Substitutions in a helical minibinder against odorant binding protein 17

Target, odorant binding protein 17 from Polyphaga: MKFLVVAACVLLTVQALTDEQREKLKEHSTACAKSTGVDPEAIANAKKGTFSDDEKFKDYLFCVSKKIGFQNEAGEIQKDVVKQKATVALKDEKLVDEIIKKCAVVKDTPQNTAFEVAKCYYENNAKHSSLV

Starting binder: SEALVREVERLLRLAMREALEEIRELKREGKRREAREFFEFVRSYFEYVAPQVNLELRRIIARIIRALEREVNN

Modelled complex:
């Protein structure tokens, strides 16, 4: 009996974390799409694995990256935040550690950093899920 | 959000309370091996949650695991 209560508490916790992260990402995506003027098709294509080399799309990714805490205003990668939020999404801490090691690399601009990290994340998880 | 953090903390504390009571119950029945097995199972659940929460909640989870471990070992 107590085992079932404990299991239920844990499962409800995981569900609540997952739902909130998904809802917040939707809000940030909408706000960043409006502020950057990115073509909605570029966002839809990225969810399918096609990453447009368009500057508005890169601005969009950096905007979202800042709102979720992956990068700060200077474009520096916040690996602790990346690990926490990616683990909520992927439910696999070892995979997330490997993705961070491979993908969390700063590039010449914050926008290019956001773009390359998002693309690398998509390519390196088994479900091919996007960060956006 | 702060509201979510409070709700998660409430669920984690409820789980801790129920787990402590089960460990104590099993110990009173002389079932120390079962209490240990139950603790290890519960610990695996908390460890599954820990990397998904912020630092504040991770610290709470760590304290919960230590309390349960102390109870099972006592």
């Amino acid at each position: 009996m107590k085992f079932l209560v404990v299991a239920a508490c844990v499962l409800l916790t995981v569900q609540a974390l997952t739902d909130e992260q998904r809802e917040k990402l939707k809000e940030h995506s909408t706000a960043c799409a409006k502020s950057t003027g990115v073509d909605p098709e570029a966002i839809a294509n990225a969810k399918k694995g096609t990453f447009s080399d368009d500057e508005k799309f890169k601005d969009y990714l950096f905007c979202v990256s800042k709102k979720i805490g992956f990068q700060n205003e200077a474009g520096e990668i916040q690996k602790d935040v990346v690990k926490q939020k990616a683990t909520v999404a992927l439910k696999d801490e070892k995979l997330v550690d490997e993705i961070i090691k491979k993908c969390a690399v700063v590039k010449d601009t914050p926008q290019n950093t956001a773009f390359e990290v998002a693309k690398c994340y998509y390519e390196n998880n088994a479900k091919h899920s996007s960060l956006v | 959000s702060e509201a979510l953090v409070r709700e998660v903390e409430r669920l984690l504390r409820l789980a801790m309370r129920e787990a402590l009571e089960e460990i104590r119950e099993l110990k009173r029945e002389g079932k120390r091996r079962e209490a240990r097995e139950f603790f290890e199972f519960v610990r695996s659940y908390f460890e599954y949650v820990a990397p998904q929460v912020n630092l504040e909640l991770r610290r709470i989870i760590a304290r919960i695991i230590r309390a349960l471990e102390r109870e099972v070992n006592n």

The site is mainly the target's N-terminal helix, a largely hydrophobic stretch running from Lys2 to Glu20, together with a patch around Gln84, Thr87, Val88, Lys91 and Glu93. The binder's first helix lies along this stretch, with Ser1 near target Glu20, and Glu18 and Glu21 near target Lys2. Its second helix runs from target Phe3 to Val14 and meets the patch through Pro51 and Gln52. All structures and binding outcomes here are computational predictions, and none comes from an experiment. Each candidate is built from, and compared with, the working design, meaning the best so far.

(1) With Glu22His, the modelled complex seems more loosely bound. Glu22, in the first helix, rests against target Lys2, whereas histidine meets Met1 instead. The binder shifts, gaining contacts with target Val10, Thr13 and Val14 but losing some at Cys9 and Leu12. The ring may be a poorer partner for the lysine than a flexible polar chain is. The starting binder remains the working design.

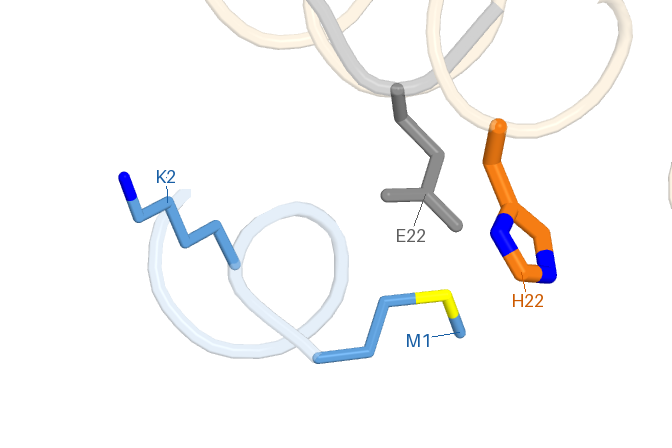
Glu22His beside target Met1 and Lys2, with the old side chain gray, the new one orange and target residues blue. These views use one predicted model apiece and draw its polar contacts as dashes; a bond that most other predictions lack is treated as absent in the text.

(2) The binder bearing Tyr45Glu is predicted to engage the target more tightly than the working design does. Tyr45, in the second helix, lies against target Ala7 and Val10; glutamate only grazes these and Val6. Meanwhile, binder Phe38 gains contact with target Lys2, and Phe41 with Val6. Since glutamate finds no charged partner, the benefit may come from removing a bulky ring and letting its neighbours settle. Tyr45Glu is carried forward.

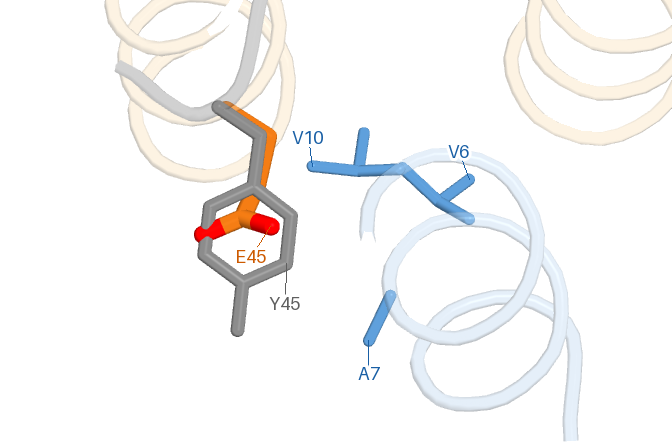
Tyr45Glu with target Val6, Ala7 and Val10.

(3) Introduced into the binder, Leu4His compromises the predicted affinity. Leu4, early in the first helix, spans target Ala16, Leu17 and Glu20. Histidine loses Leu17, which binder Val8 picks up, and a hydrogen bond from binder Ser1 to target Glu20 disappears. An aliphatic side chain probably suits this partly hydrophobic surface better than a polar ring. Leu4 stays.

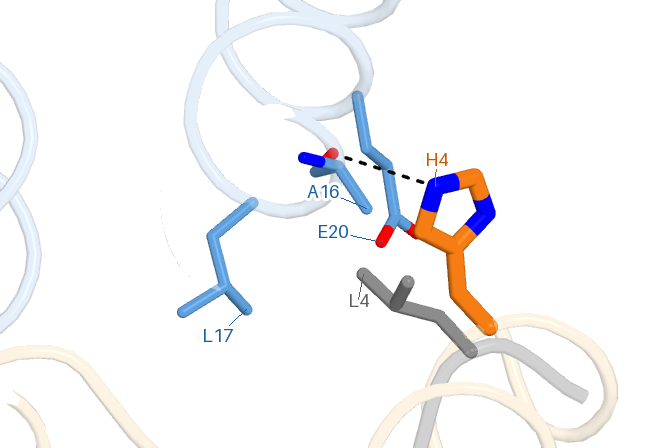
Leu4His with target Ala16, Leu17 and Glu20.

(4) The Leu4Gln/Phe41Leu/Glu45Leu variant's predicted grip on the target is much looser than before. Gln4 keeps only target Glu20, and Leu41 holds Phe3 but releases Val6. Leu45 spreads over target Phe3, Val6, Ala7 and Val10, yet binder Ala15, Tyr48 and Pro51 lose contacts elsewhere. More hydrophobic contact at position 45 does not rescue the combination, and no single substitution can be blamed. None is retained.

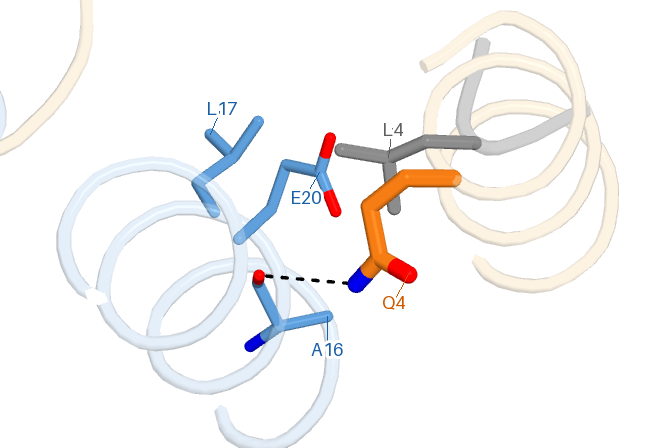
Leu4Gln with target Ala16, Leu17 and Glu20.

(5) The computed binding outcome for Glu21Ser/Tyr48Met/Gln52Met, relative to the working design, is a gain. Ser21 replaces a salt bridge to target Lys2 with a hydrogen bond, and Met48 meets target Val14 as tyrosine does. At the end of the second helix, Met52 gives up glutamine's backbone hydrogen bond to target Gln84, keeps Thr87 and Val88, and adds Val14, Leu17 and Lys91. It thus links the two parts of the site, although this candidate alone cannot apportion the credit. All three substitutions are carried forward.

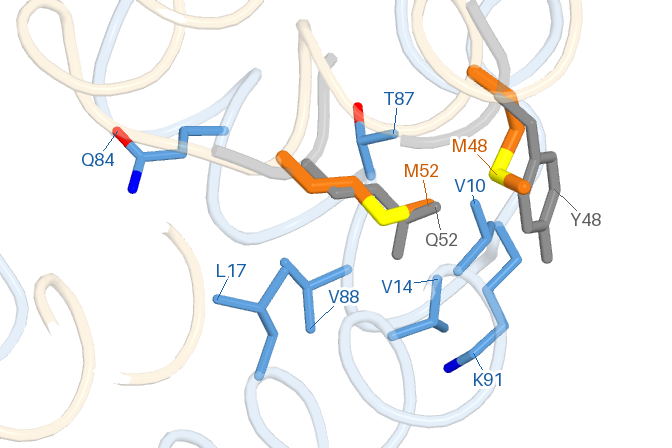
Gln52Met and Tyr48Met with target Val10, Val14, Leu17, Gln84, Thr87, Val88 and Lys91.

(6) With Met52Gln, the modelled complex seems less tightly bound. Glutamine restores the backbone hydrogen bond to target Gln84 and still touches Thr87 and Val88, but loses Val14, Leu17 and Lys91. Because Ser21 and Met48 are unchanged, this reversion isolates a contribution from Met52, whose long nonpolar chain appears to be worth more than the hydrogen bond. Met52 stays.

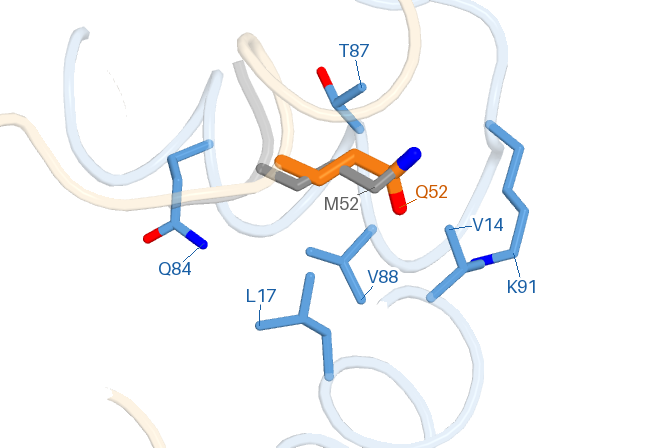
Met52Gln with target Val14, Leu17, Gln84, Thr87, Val88 and Lys91.

(7) The binder bearing Leu4Asn/Phe38Val/Glu45Tyr is expected to engage the target far less tightly than the working design does. Asn4 hydrogen-bonds to target Glu20 but leaves Ala16 and Leu17. Val38 makes no stable contact where phenylalanine covers target Lys2 and Phe3, and Tyr45 merely keeps Val10. Binder Phe41 and Met48 also lose contacts, as does the Glu18 salt bridge. Thinner coverage at both ends of the target helix is a plausible cause, and the set is discarded.

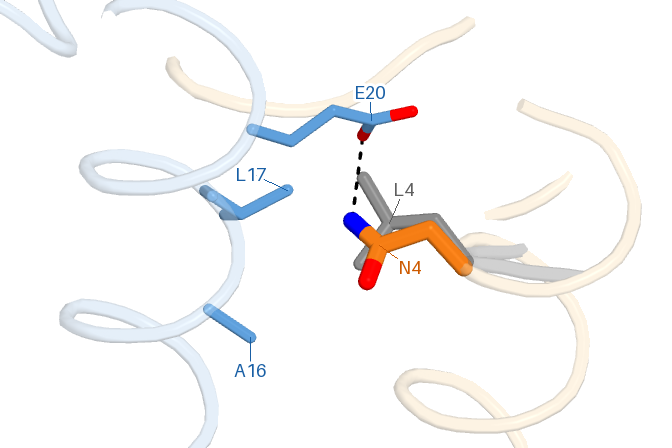
Leu4Asn with target Ala16, Leu17 and Glu20.

(8) Introduced into the binder, Ala15Ile severely compromises the predicted affinity. Ala15 sits midway along the first helix, against target Val6 and Cys9. The variant cannot be placed reliably on the target, so its contacts are unknown. The likely reading is that the helices approach too closely here to admit a larger, branched side chain. Ala15 stays.

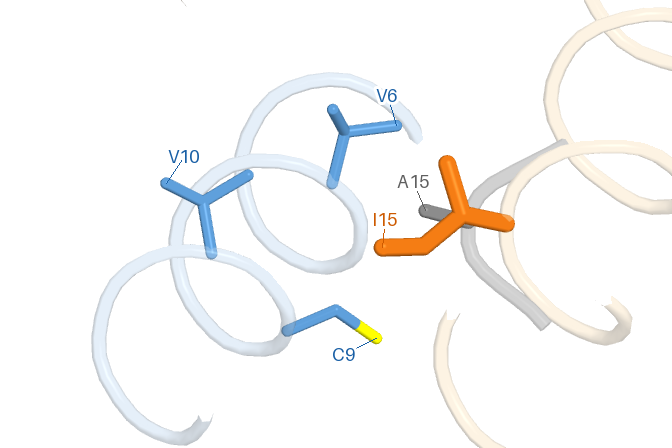
Ala15Ile, with the variant laid onto the earlier design's pose, near target Val6, Cys9 and Val10.

(9) The Leu11Tyr/Glu18Met/Phe41Val variant's predicted grip is scarcely tighter or looser than before. Binder Tyr11 keeps target Leu12 and Thr13 and adds Cys9, while Val41 keeps Phe3 but loses Val6. Met18 retains target Val5 and forfeits the salt bridge to Lys2, which pairs with binder Glu25 instead. Binder Leu4 also slips off target Leu17. Gains and losses may offset one another, and the working design is unchanged.

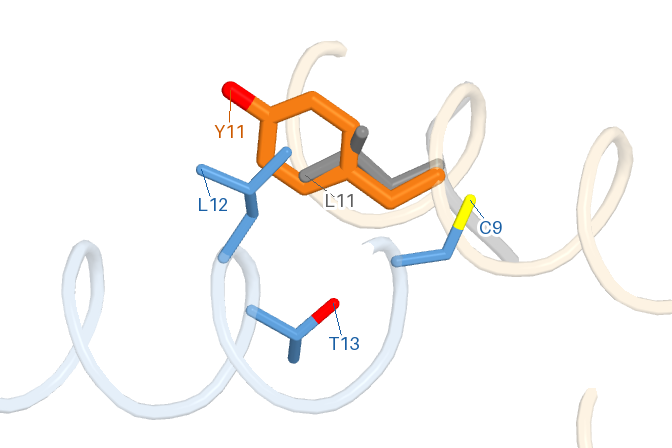
Leu11Tyr with target Cys9, Leu12 and Thr13.

(10) The computed binding outcome for Glu22Gln, set against the working design, is essentially neutral. Glutamine preserves the contact with target Lys2, hydrogen-bonds to its backbone and also touches Met1. These additions bring no clear advantage, but the result suggests that position 22 does not need a negative charge if the side chain remains flexible and polar. Glu22 is kept.

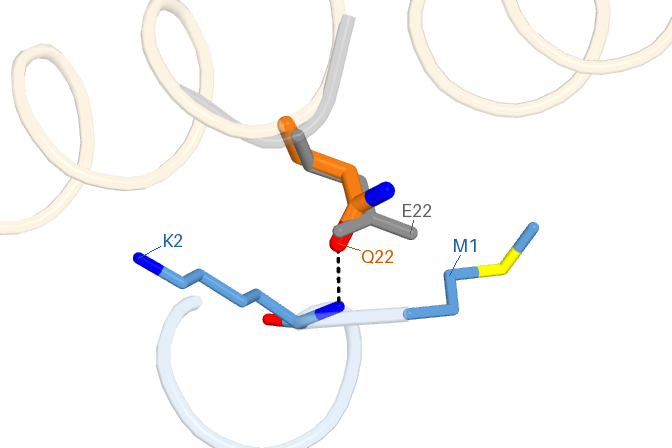
Glu22Gln with target Met1 and Lys2.

(11) With Glu22Leu, the complex is predicted to be much more loosely bound. Glutamate lies against target Lys2, but the leucine variant yields no dependable binding arrangement, so contacts cannot explain the loss. Taken with histidine and glutamine, the result suggests that this position near the target's charged N-terminus prefers a slender polar chain to a ring or a branched hydrocarbon. Glu22 is again kept.

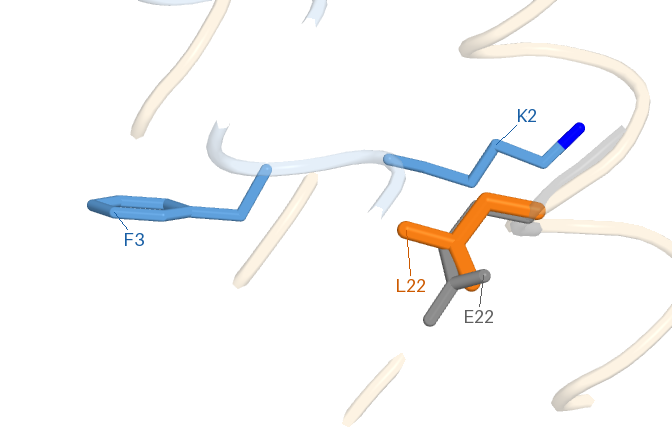
Glu22Leu, with the variant laid onto the earlier design's pose, near target Lys2 and Phe3.

(12) The binder bearing Val42Ala/Glu45Phe/Pro51Glu is predicted to hold the target far less tightly than the working design does. Ala42 trades target Val6 for Phe3, and Glu51 leaves Thr87 and Glu93 for Lys91. Phe45 extends beyond target Val10 to Phe3, Ala7 and Leu11. The binder moves, and its Leu14 and Ala15 both lose target Cys9. The large ring may displace the helices, though its effect cannot be separated from the others. The set is discarded.

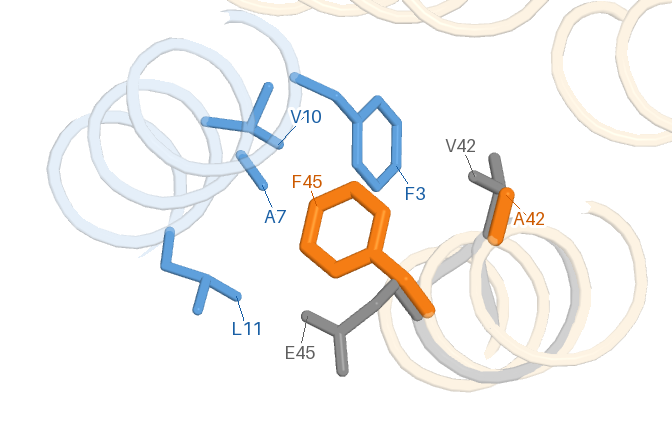
Glu45Phe and Val42Ala, with the old binder laid onto the new pose, near target Phe3, Ala7, Val10 and Leu11.

(13) Introduced together, Glu18Lys/Met48Leu/Pro51Leu sharply reduce the expected affinity. Lys18 keeps target Val5 but loses Lys2, which now faces a like charge. Leu48 leaves target Val14 and only brushes Thr87, while Leu51 preserves proline's contacts with Thr87 and Glu93. Binder Ser1, Leu4 and Phe38 each lose an interaction too. Charge repulsion and the missing Val14 contact could both contribute. None of the three is adopted.

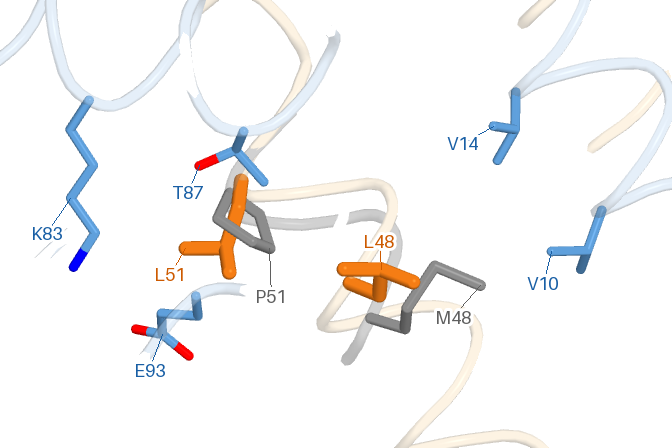
Pro51Leu and Met48Leu with target Val10, Val14, Lys83, Thr87 and Glu93.

(14) The Val8Thr/Glu45Phe/Met52Gln variant's modelled grip is far looser than before. Thr8, in the first helix, turns a nonpolar contact with target Thr13 into a hydrogen bond and touches Leu17. Phe45 again covers target Phe3, Ala7, Val10 and Leu11, and again the binder shifts. Gln52 keeps target Val14 and Lys91 but loses Leu17, Thr87 and Val88. Met52Gln is unfavorable alone, and the other substitutions may deepen the loss. The working design stands.

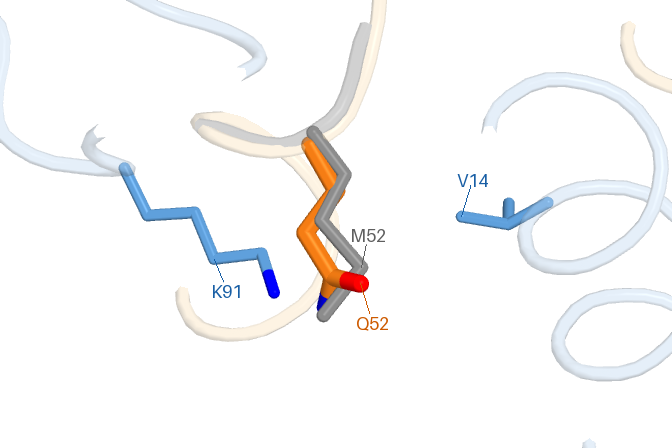
Met52Gln, with the old binder laid onto the new pose, near target Val14 and Lys91.

(15) The predicted binding outcome for Met52Leu, compared with the working design, is a large loss. Leucine keeps target Val14, Thr87 and Val88 and forms a backbone hydrogen bond to Gln84, but misses Leu17 and Lys91. Binder Met48 also loses target Val14. Since leucine fares worse than glutamine, hydrophobicity alone seems insufficient, and methionine's unbranched reach probably matters, although the contacts do not fully explain the size of the drop. Met52 stays.

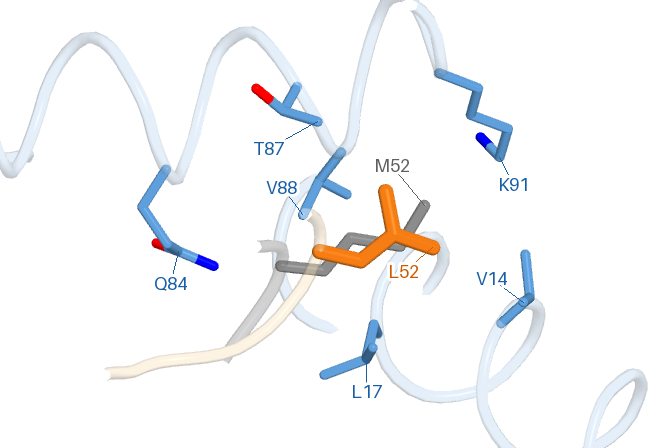
Met52Leu with target Val14, Leu17, Gln84, Thr87, Val88 and Lys91.

(16) With Phe38Tyr, the modelled complex seems about as tightly bound as before. This second-helix ring still covers target Lys2 and Phe3, and tyrosine adds a hydrogen bond to the Lys2 backbone. However, binder Glu18 loses its salt bridge to that lysine, and Met52 loses target Leu17. The new bond may simply balance these losses. Phe38 is kept.

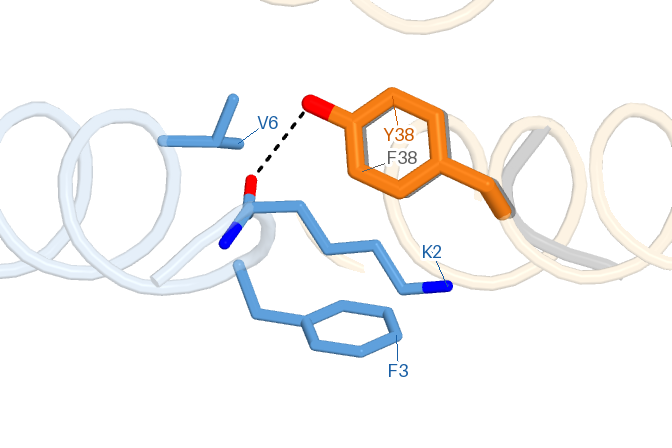
Phe38Tyr with target Lys2, Phe3 and Val6.

(17) The binder bearing Val8Phe/Leu14Tyr/Phe38Glu is computed to engage the target much less tightly than the working design does. Phe8 extends from target Thr13 onto Ala16 and Leu17, which binder Leu4 loses, so the ring seems to displace a neighbour rather than add coverage. Tyr14 moves from target Cys9 to Val5, and Glu38 hardly reaches Lys2 and Phe3. The individual effects are unresolved, and the set is discarded.

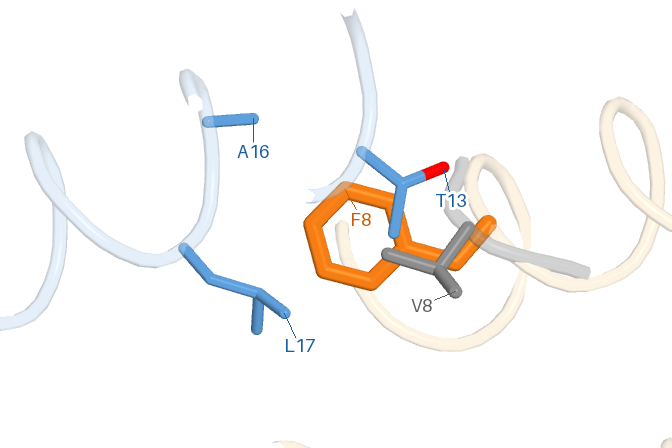
Val8Phe with target Thr13, Ala16 and Leu17.

The best design overall is candidate 5, which carries Glu21Ser/Tyr45Glu/Tyr48Met/Gln52Met. It is predicted to bind more tightly than the starting binder, and its interface is modelled with confidence.

Final binder: SEALVREVERLLRLAMREALSEIRELKREGKRREAREFFEFVRSEFEMVAPMVNLELRRIIARIIRALEREVNN

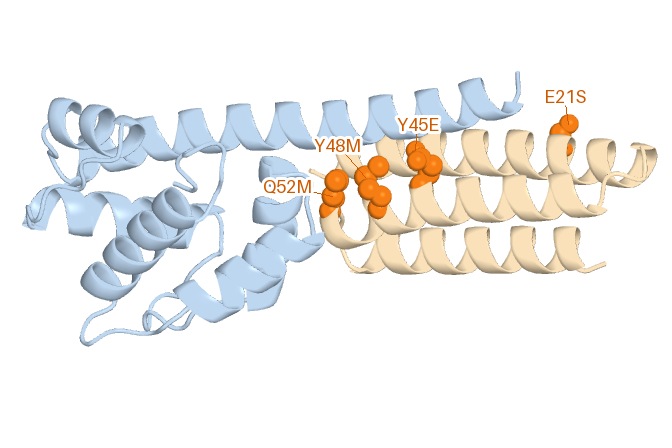
The whole final complex, with the target pale blue, the binder pale orange and side chains that differ from the start as orange spheres.

For this target, the predictions favor close, mostly nonpolar packing along the N-terminal helix. Single substitutions give the firmest guidance. They favor leucine at binder position 4, against target Ala16 and Leu17, and a small alanine at 15, against Val6 and Cys9. Methionine at 52 is preferred for joining target Val14 and Leu17 to Thr87, Val88 and Lys91. At 45, over target Val10, glutamate is preferred to tyrosine, and every combination placing a large hydrophobic residue there fares poorly.

Around target Lys2 and Phe3, the predictions favor glutamate or glutamine at binder position 22 and accept either phenylalanine or tyrosine at 38. The salt bridge from binder Glu18 appears replaceable when Lys2 finds another partner. Binder Val8, Leu11, Leu14, Phe41, Val42, Met48 and Pro51 complete the nonpolar face, but they, like Ser21, are varied only in combinations, so their individual requirements are less certain. The predictions argue against bulk at 15, histidine or leucine at 22, polar residues at 4, and trading the reach of Met52 for a hydrogen bond or a shorter, branched side chain.